# Stepwise editing of a minibinder against a molybdopterin synthase sulfur carrier subunit

Target, the molybdopterin synthase sulfur carrier subunit from a Rhodospirillaceae bacterium: MKIRIKLVAHAGKPVAGIGSDGEGELYVPDGATVGDVMARLDVARETLTMTLVNDEVVRPALHDAHVLAAGDLLTVFPPIEGG

Starting binder, 89 residues: SKPPLDKEDVIEYLERMARRVKKYPNKNDKKVVRVLRAAFKALIRYMRGEVDVDDIRKALKDLKKLAKGHNHKGVDIVIALLELILKQQ

Predicted structure:
Amino acid sequence: MKIRIKLVAHAGKPVAGIGSDGEGELYVPDGATVGDVMARLDVARETLTMTLVNDEVVRPALHDAHVLAAGDLLTVFPPIEGG
Amino acid sequence: SKPPLDKEDVIEYLERMARRVKKYPNKNDKKVVRVLRAAFKALIRYMRGEVDVDDIRKALKDLKKLAKGHNHKGVDIVIALLELILKQQ
């Protein structure tokens, strides 16, 4: 299935399928979770990130339980340094 | 109807960011850090209903003007949050 990705405050290091603006698309297996996608992107998801699916916050404790659907938009807000 | 942006989760994120910005000056510019801290606090007040959208829109204009000369990730975070909040209006 295909999902949309938006990495806020572009890291400056492009990931395959994601442009320099932090936006792109990723193909994942059916039944993939937010946690699975975060791990595949190798995006820092320490305790200070904020993650949204379709503009709704998904708390870190729920990342591994939140199953994504085709066409979902995953938005990741990173921490500010020092945390 | 569409689920709203959960303001408790956003406020918690903003409070953590405001605290982090105060403790760790940005390696690029101290003025950017000061403006960011003020912007995070203004966003928190907006999420609590203490100020209206006109106040945060003015803060967004000031931040966008500052951001043209700087590559601070915190600036991009605030802009993205403001845009997300305005989308929920």
């Amino acid at each position: 299935m295909k999902i949309r990705i938006k990495l806020v405050a572009h890291a400056g290091k492009p990931v395959a399928g994601i442009g320099s603006d932090g936006e792109g698309e990723l193909y994942v297996p059916d039944g993939a979770t937010v946690g699975d996608v975060m791990a595949r992107l190798d995006v820092a998801r320490e305790t200070l990130t904020m993650t949204l699916v379709n503009d709704e916050v998904v708390r870190p404790a729920l990342h591994d339980a939140h199953v994504l659907a085709a066409g979902d938009l995953l938005t990741v807000f990173p921490p500010i340094e020092g945390g | 109807s569409k689920p709203p942006l959960d303001k408790e989760d956003v406020i918690e994120y903003l409070e953590r960011m405001a605290r982090r910005v105060k403790k760790y000056p940005n390696k690029n510019d101290k003025k950017v850090v000061r403006v960011l801290r003020a912007a995070f606090k203004a966003l928190i007040r907006y999420m609590r209903g203490e100020v209206d959208v006109d106040d945060i829109r003015k803060a967004l204009k000031d931040l966008k003007k500052l951001a043209k000369g700087h590559n601070h990730k915190g600036v991009d975070i605030v802009i993205a949050l403001l845009e997300l909040i305005l989308k929920q209006q």

The target site combined a nonpolar strand surface (Met50, Leu52, Phe77), a largely charged loop (Asp55 to Arg59) and the C-terminal tail (Pro78 to Gly83). The binder faced it mainly with helices 1 and 4. All structures and outcomes described here were computed, and none was measured in an assay. Each step was compared with the parent sequence, the best design up to that point.

## R16E+M17Q+N26D

R16E+M17Q+N26D ranked higher and became the parent sequence. In helix 1, Gln17 kept methionine's contacts with target Pro79 and Ile80 and added a hydrogen bond to the Ile80 backbone. Glu16, like arginine, lay against target Leu48, while loop position 26 made no lasting contact. An amide suits exposed backbone, making Gln17 a plausible but unisolated contributor.

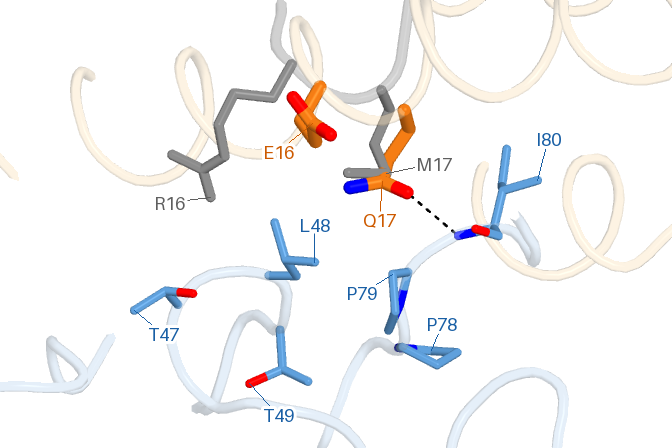
M17Q and R16E near target Leu48, Pro79 and Ile80, with old side chains gray, new ones orange and target residues blue. Each close-up shows one of several predicted models, with close polar atoms joined by dashes; the description keeps to bonds found in a majority of the models.

## D6S

D6S left the ranking about the same and was not kept. Asp6 in helix 1 had only grazed target Val57, and serine made no persistent contact, suggesting little was at stake there in this background.

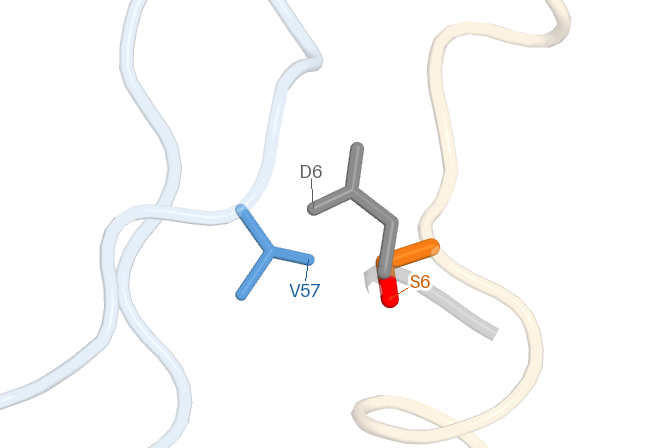
D6S beside target Val57.

## V10I+K73Q+Q88N

This step ranked higher, and all three edits were carried forward. In helix 4, Gln73 exchanged lysine's packing and its salt bridge with target Glu81 for hydrogen bonds to the backbone of target Pro79 and Glu81. Asn88 bonded to the side chain of target Asp55 rather than its backbone. Ile10 in helix 1 retained valine's contact with target Met50. Any of the three could have contributed.

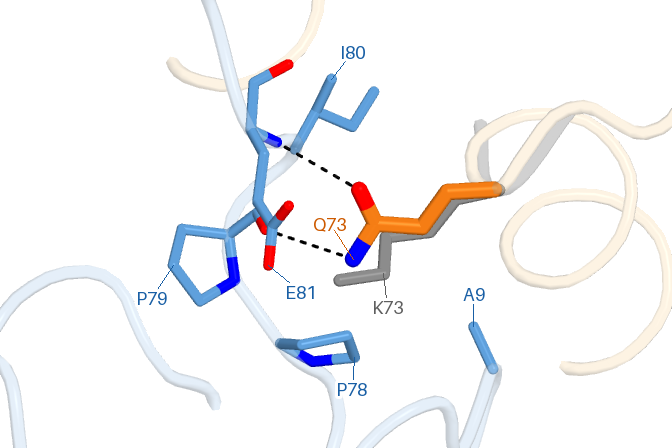
K73Q near target Ala9 and Pro78 to Glu81.

## P3S+D9L+Q73R

The variant ranked lower and was discarded. Leu9 in helix 1 reached target Met50 but lost aspartate's salt bridge with target Arg59. Arg73 rested on target Pro78 without glutamine's backbone bonds, and Ser3 lost proline's faint contact with target Glu56. The combined loss of polar interactions may have been responsible.

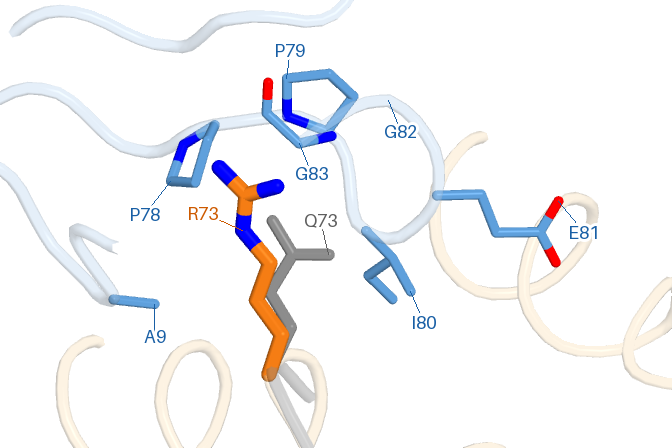
Q73R beside target Ala9 and Pro78 to Gly83.

## K2L+D6S

Together, K2L+D6S ranked higher, giving a new parent sequence. Leu2 in the N-terminal loop brushed target Asp55, whereas lysine had made no stable contact. Ser6 preserved the packing and backbone hydrogen bond that Asp6 by then made with target Val57. These small differences did not explain the gain.

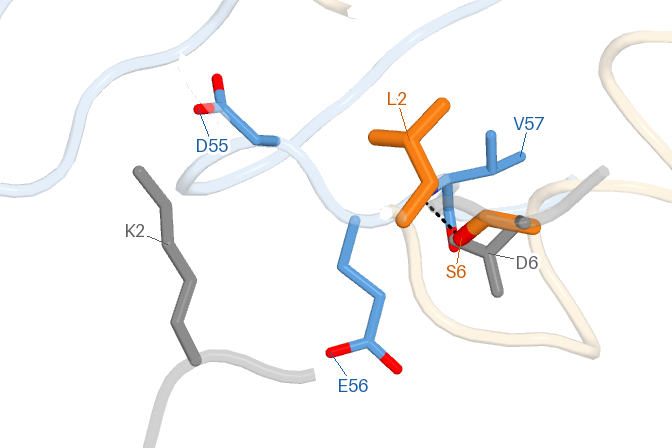
D6S and K2L near target Asp55, Glu56 and Val57.

## L5F

With L5F the ranking held level, so leucine stayed. This helix 1 position had been outside the interface, and even the larger ring only skimmed target Val57.

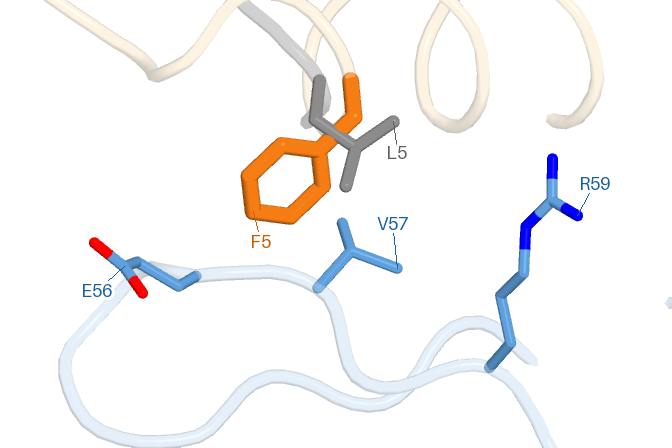
L5F near target Glu56, Val57 and Arg59.

## Y24D+D76Y+L84I

These edits ranked alongside the parent sequence and were dropped. Loop residue Asp24 traded tyrosine's contact with target Gly82 for a bond to the Gly83 backbone. In helix 4, Tyr76 stayed against target Ala9, and Ile84 touched target Phe77 as well as Asp55. The additional nonpolar contact came with no net benefit.

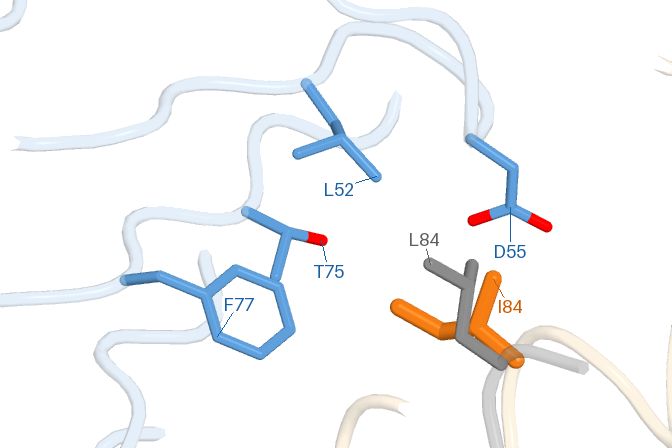
L84I among target Leu52, Asp55, Thr75 and Phe77.

## P3S

On its own, P3S ranked higher and was adopted. Proline in the N-terminal loop had simply rested against target Glu56, whereas serine formed a hydrogen bond with it. A hydroxyl donor suits a carboxylate, which probably explained the gain, although this bond had not appeared in P3S+D9L+Q73R.

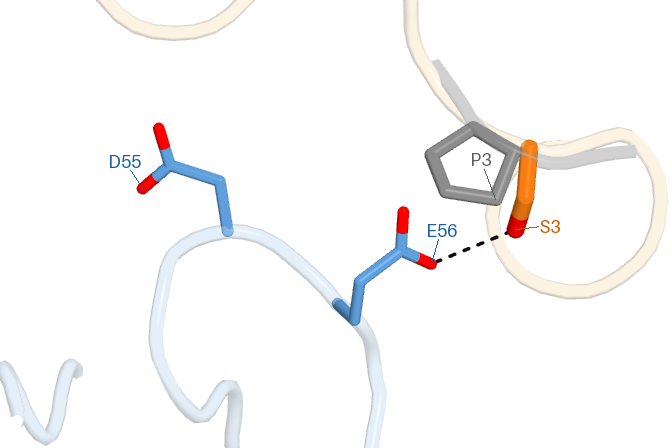
P3S beside target Asp55 and Glu56.

## D9L+A38L+A67G

No clear change in rank followed, and the parent sequence was retained. Leu9 still lay against target Val57 and Arg59 but could not form the salt bridge. Binder positions 38 and 67, in helices 2 and 3, had no sustained target contact before or after.

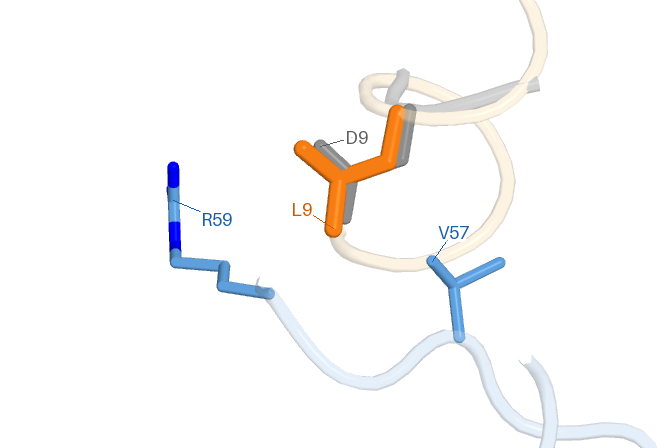
D9L beside target Val57 and Arg59.

## D9L+V21L

This pair also ranked about level and was set aside. Leu9 again gave up the salt bridge, while Leu21 in helix 1 reached target Ile80, which valine no longer contacted. The bridge appeared dispensable, unless added packing offset its loss.

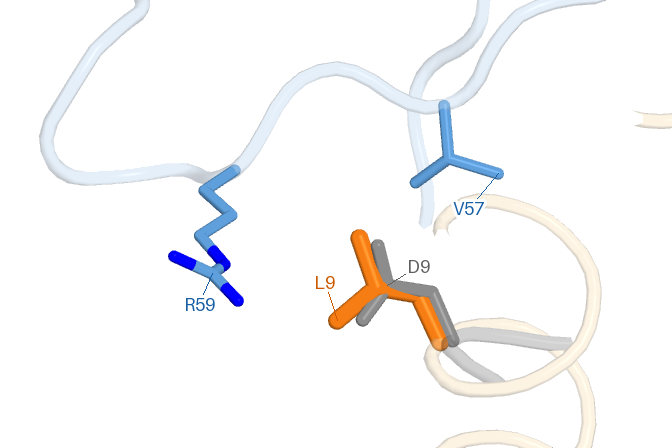
D9L with target Val57 and Arg59.

## D9E+I10L+E16D

These three helix 1 edits ranked lower and were rejected. Glu9 kept the bridge to target Arg59, Leu10 stayed on target Met50, and Asp16 stayed on target Leu48. However, binder Tyr13 lost its packing against target Pro78. Altered side-chain shapes may have shifted the helix, but the contacts gave no firm explanation.

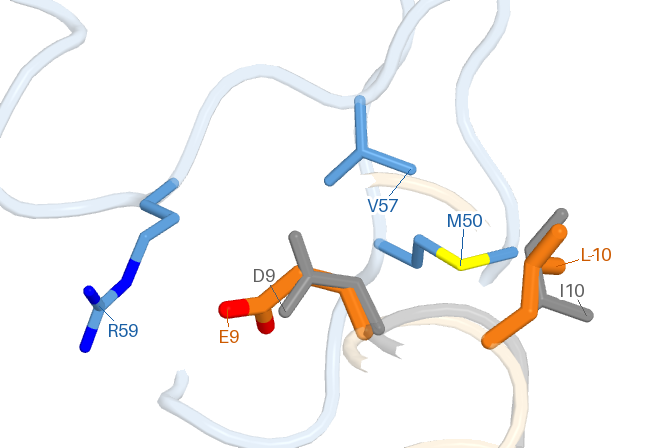
D9E and I10L near target Met50, Val57 and Arg59.

## Q73K

Restoring lysine made no appreciable difference to the rank, and Gln73 remained. Lys73 touched target Ala9 instead of bonding to the backbone of the target's tail. Those bonds therefore seemed inessential here, a caution against crediting the earlier gain to K73Q alone.

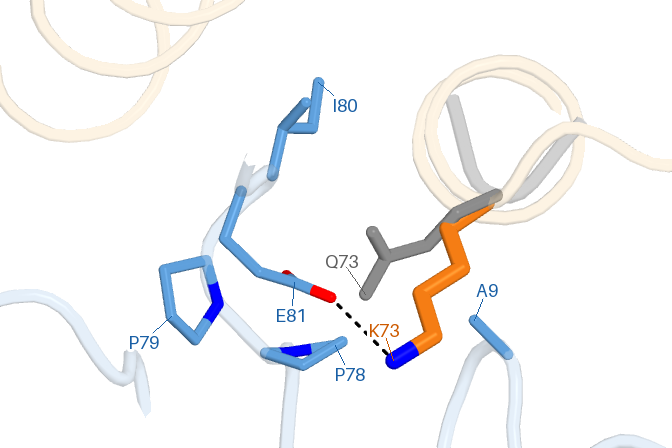
Q73K near target Ala9 and Pro78 to Glu81.

## I10M+F40L+K87Q

The step roughly tied with the parent sequence and was not retained. Met10 maintained contact with target Met50, Leu40 in helix 2 largely withdrew from target Ile80, and Gln87 in helix 4 lost lysine's salt bridge with target Asp55. New contacts, including a bond from the binder's Ser3 backbone to target Glu56, may have compensated.

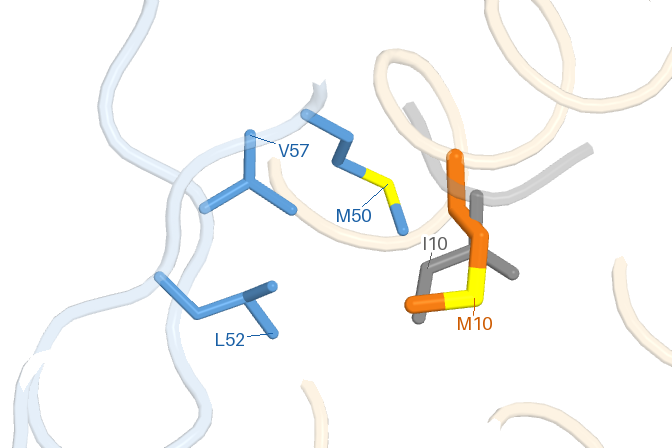
I10M near target Met50, Leu52 and Val57.

## Y13W+Q17E

The rank was essentially unchanged by Y13W+Q17E, and neither edit was kept. Trp13 stayed on target Met50 but left Phe77 and Pro78 for Leu48, bonding to its backbone. Glu17 preserved glutamine's bond to the backbone of target Ile80. One set of aromatic contacts apparently substituted for another.

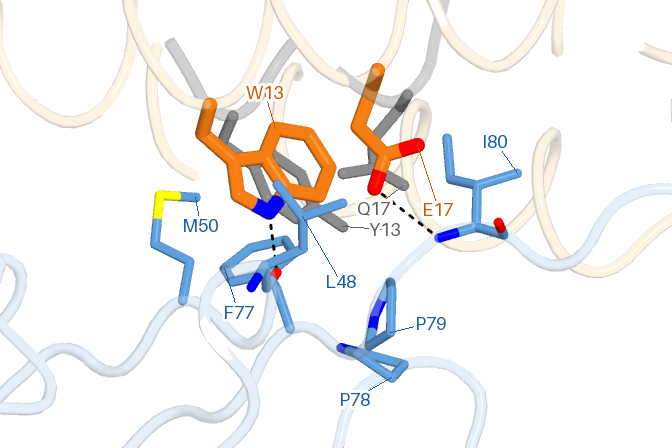
Y13W and Q17E near target Leu48, Met50 and Phe77 to Ile80.

## S6G+L84Q

S6G+L84Q ranked far lower and was discarded. Gly6 lost serine's hydrogen bonds to target Glu56 and the Val57 backbone. Gln84 gained a bond to target Asp55 but put a polar amide beside target Leu52, where leucine had packed. Lost bonds, glycine's tendency to loosen helices and the cost of burying an amide were all possible causes.

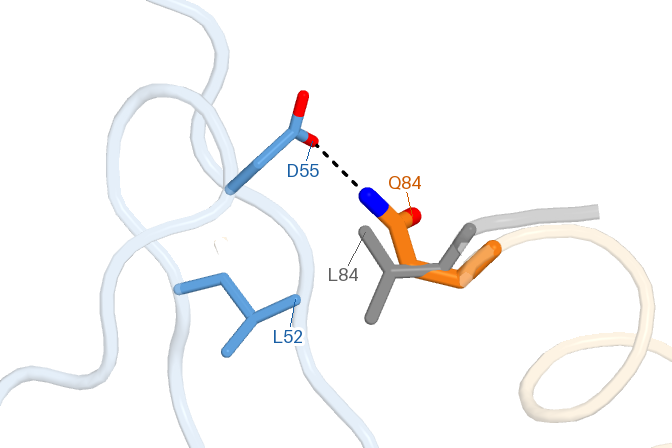
L84Q beside target Leu52 and Asp55.

## A80L+L81Q+L84F

These helix 4 edits ranked far lower, leaving the parent sequence in place. The variant could not be positioned reliably on the target, so its contacts were unknown. Previously, binder Ala80 had fitted against target Val8 and Phe77, binder Leu81 against Phe77, and binder Leu84 against target Leu52 and Asp55. Two bulkier side chains and a polar one probably disrupted this close, largely nonpolar fit.

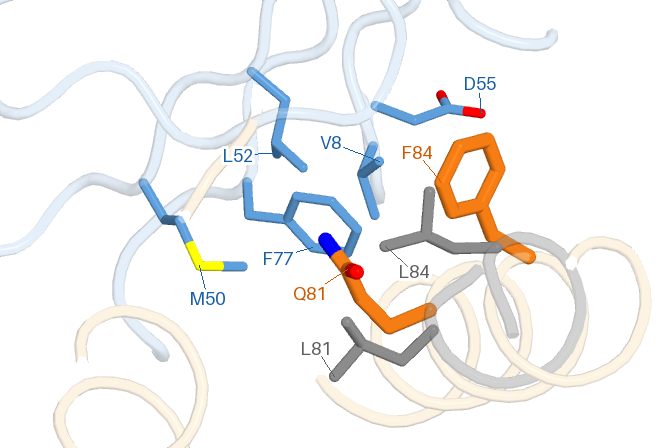
L84F and L81Q, overlaid on the parent sequence's pose, near target Val8, Met50, Leu52, Asp55 and Phe77.

## The resulting design and the target's preferences

Best design: SLSPLSKEDIIEYLEEQARRVKKYPDKNDKKVVRVLRAAFKALIRYMRGEVDVDDIRKALKDLKKLAKGHNHQGVDIVIALLELILKNQ

It carried K2L+P3S+D6S+V10I+R16E+M17Q+N26D+K73Q+Q88N and ranked far higher than the start, with a confidently predicted interface.

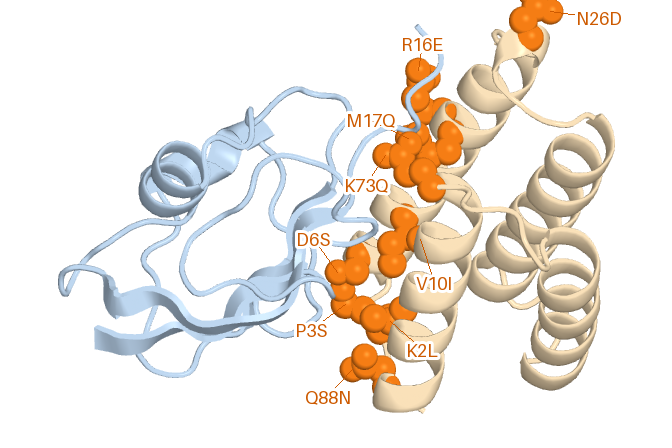
The whole final complex, with the target pale blue, the binder pale orange and side chains differing from the start shown as orange spheres.

The predictions favored a nonpolar center: small Ala80 and aliphatic Ile10, Ile77, Leu81 and Leu84 on the binder, with an aromatic residue at 13, covering target Met50, Leu52, Phe77, Pro78 and Ile80. Around it they favored hydrogen-bonding side chains, with binder Ser3, Ser6 and Asn88 facing target Asp55 to Val57, and binder Gln17 facing the tail backbone. Of these, only Ser3 produced a gain as a single edit.

The salt bridges from binder positions 9 and 87 and the backbone bonds from position 73 appeared replaceable. The combinations most disfavored by the predictions were glycine at binder position 6 with a polar residue at 84, and added bulk at 80 and 84 with a polar residue at 81.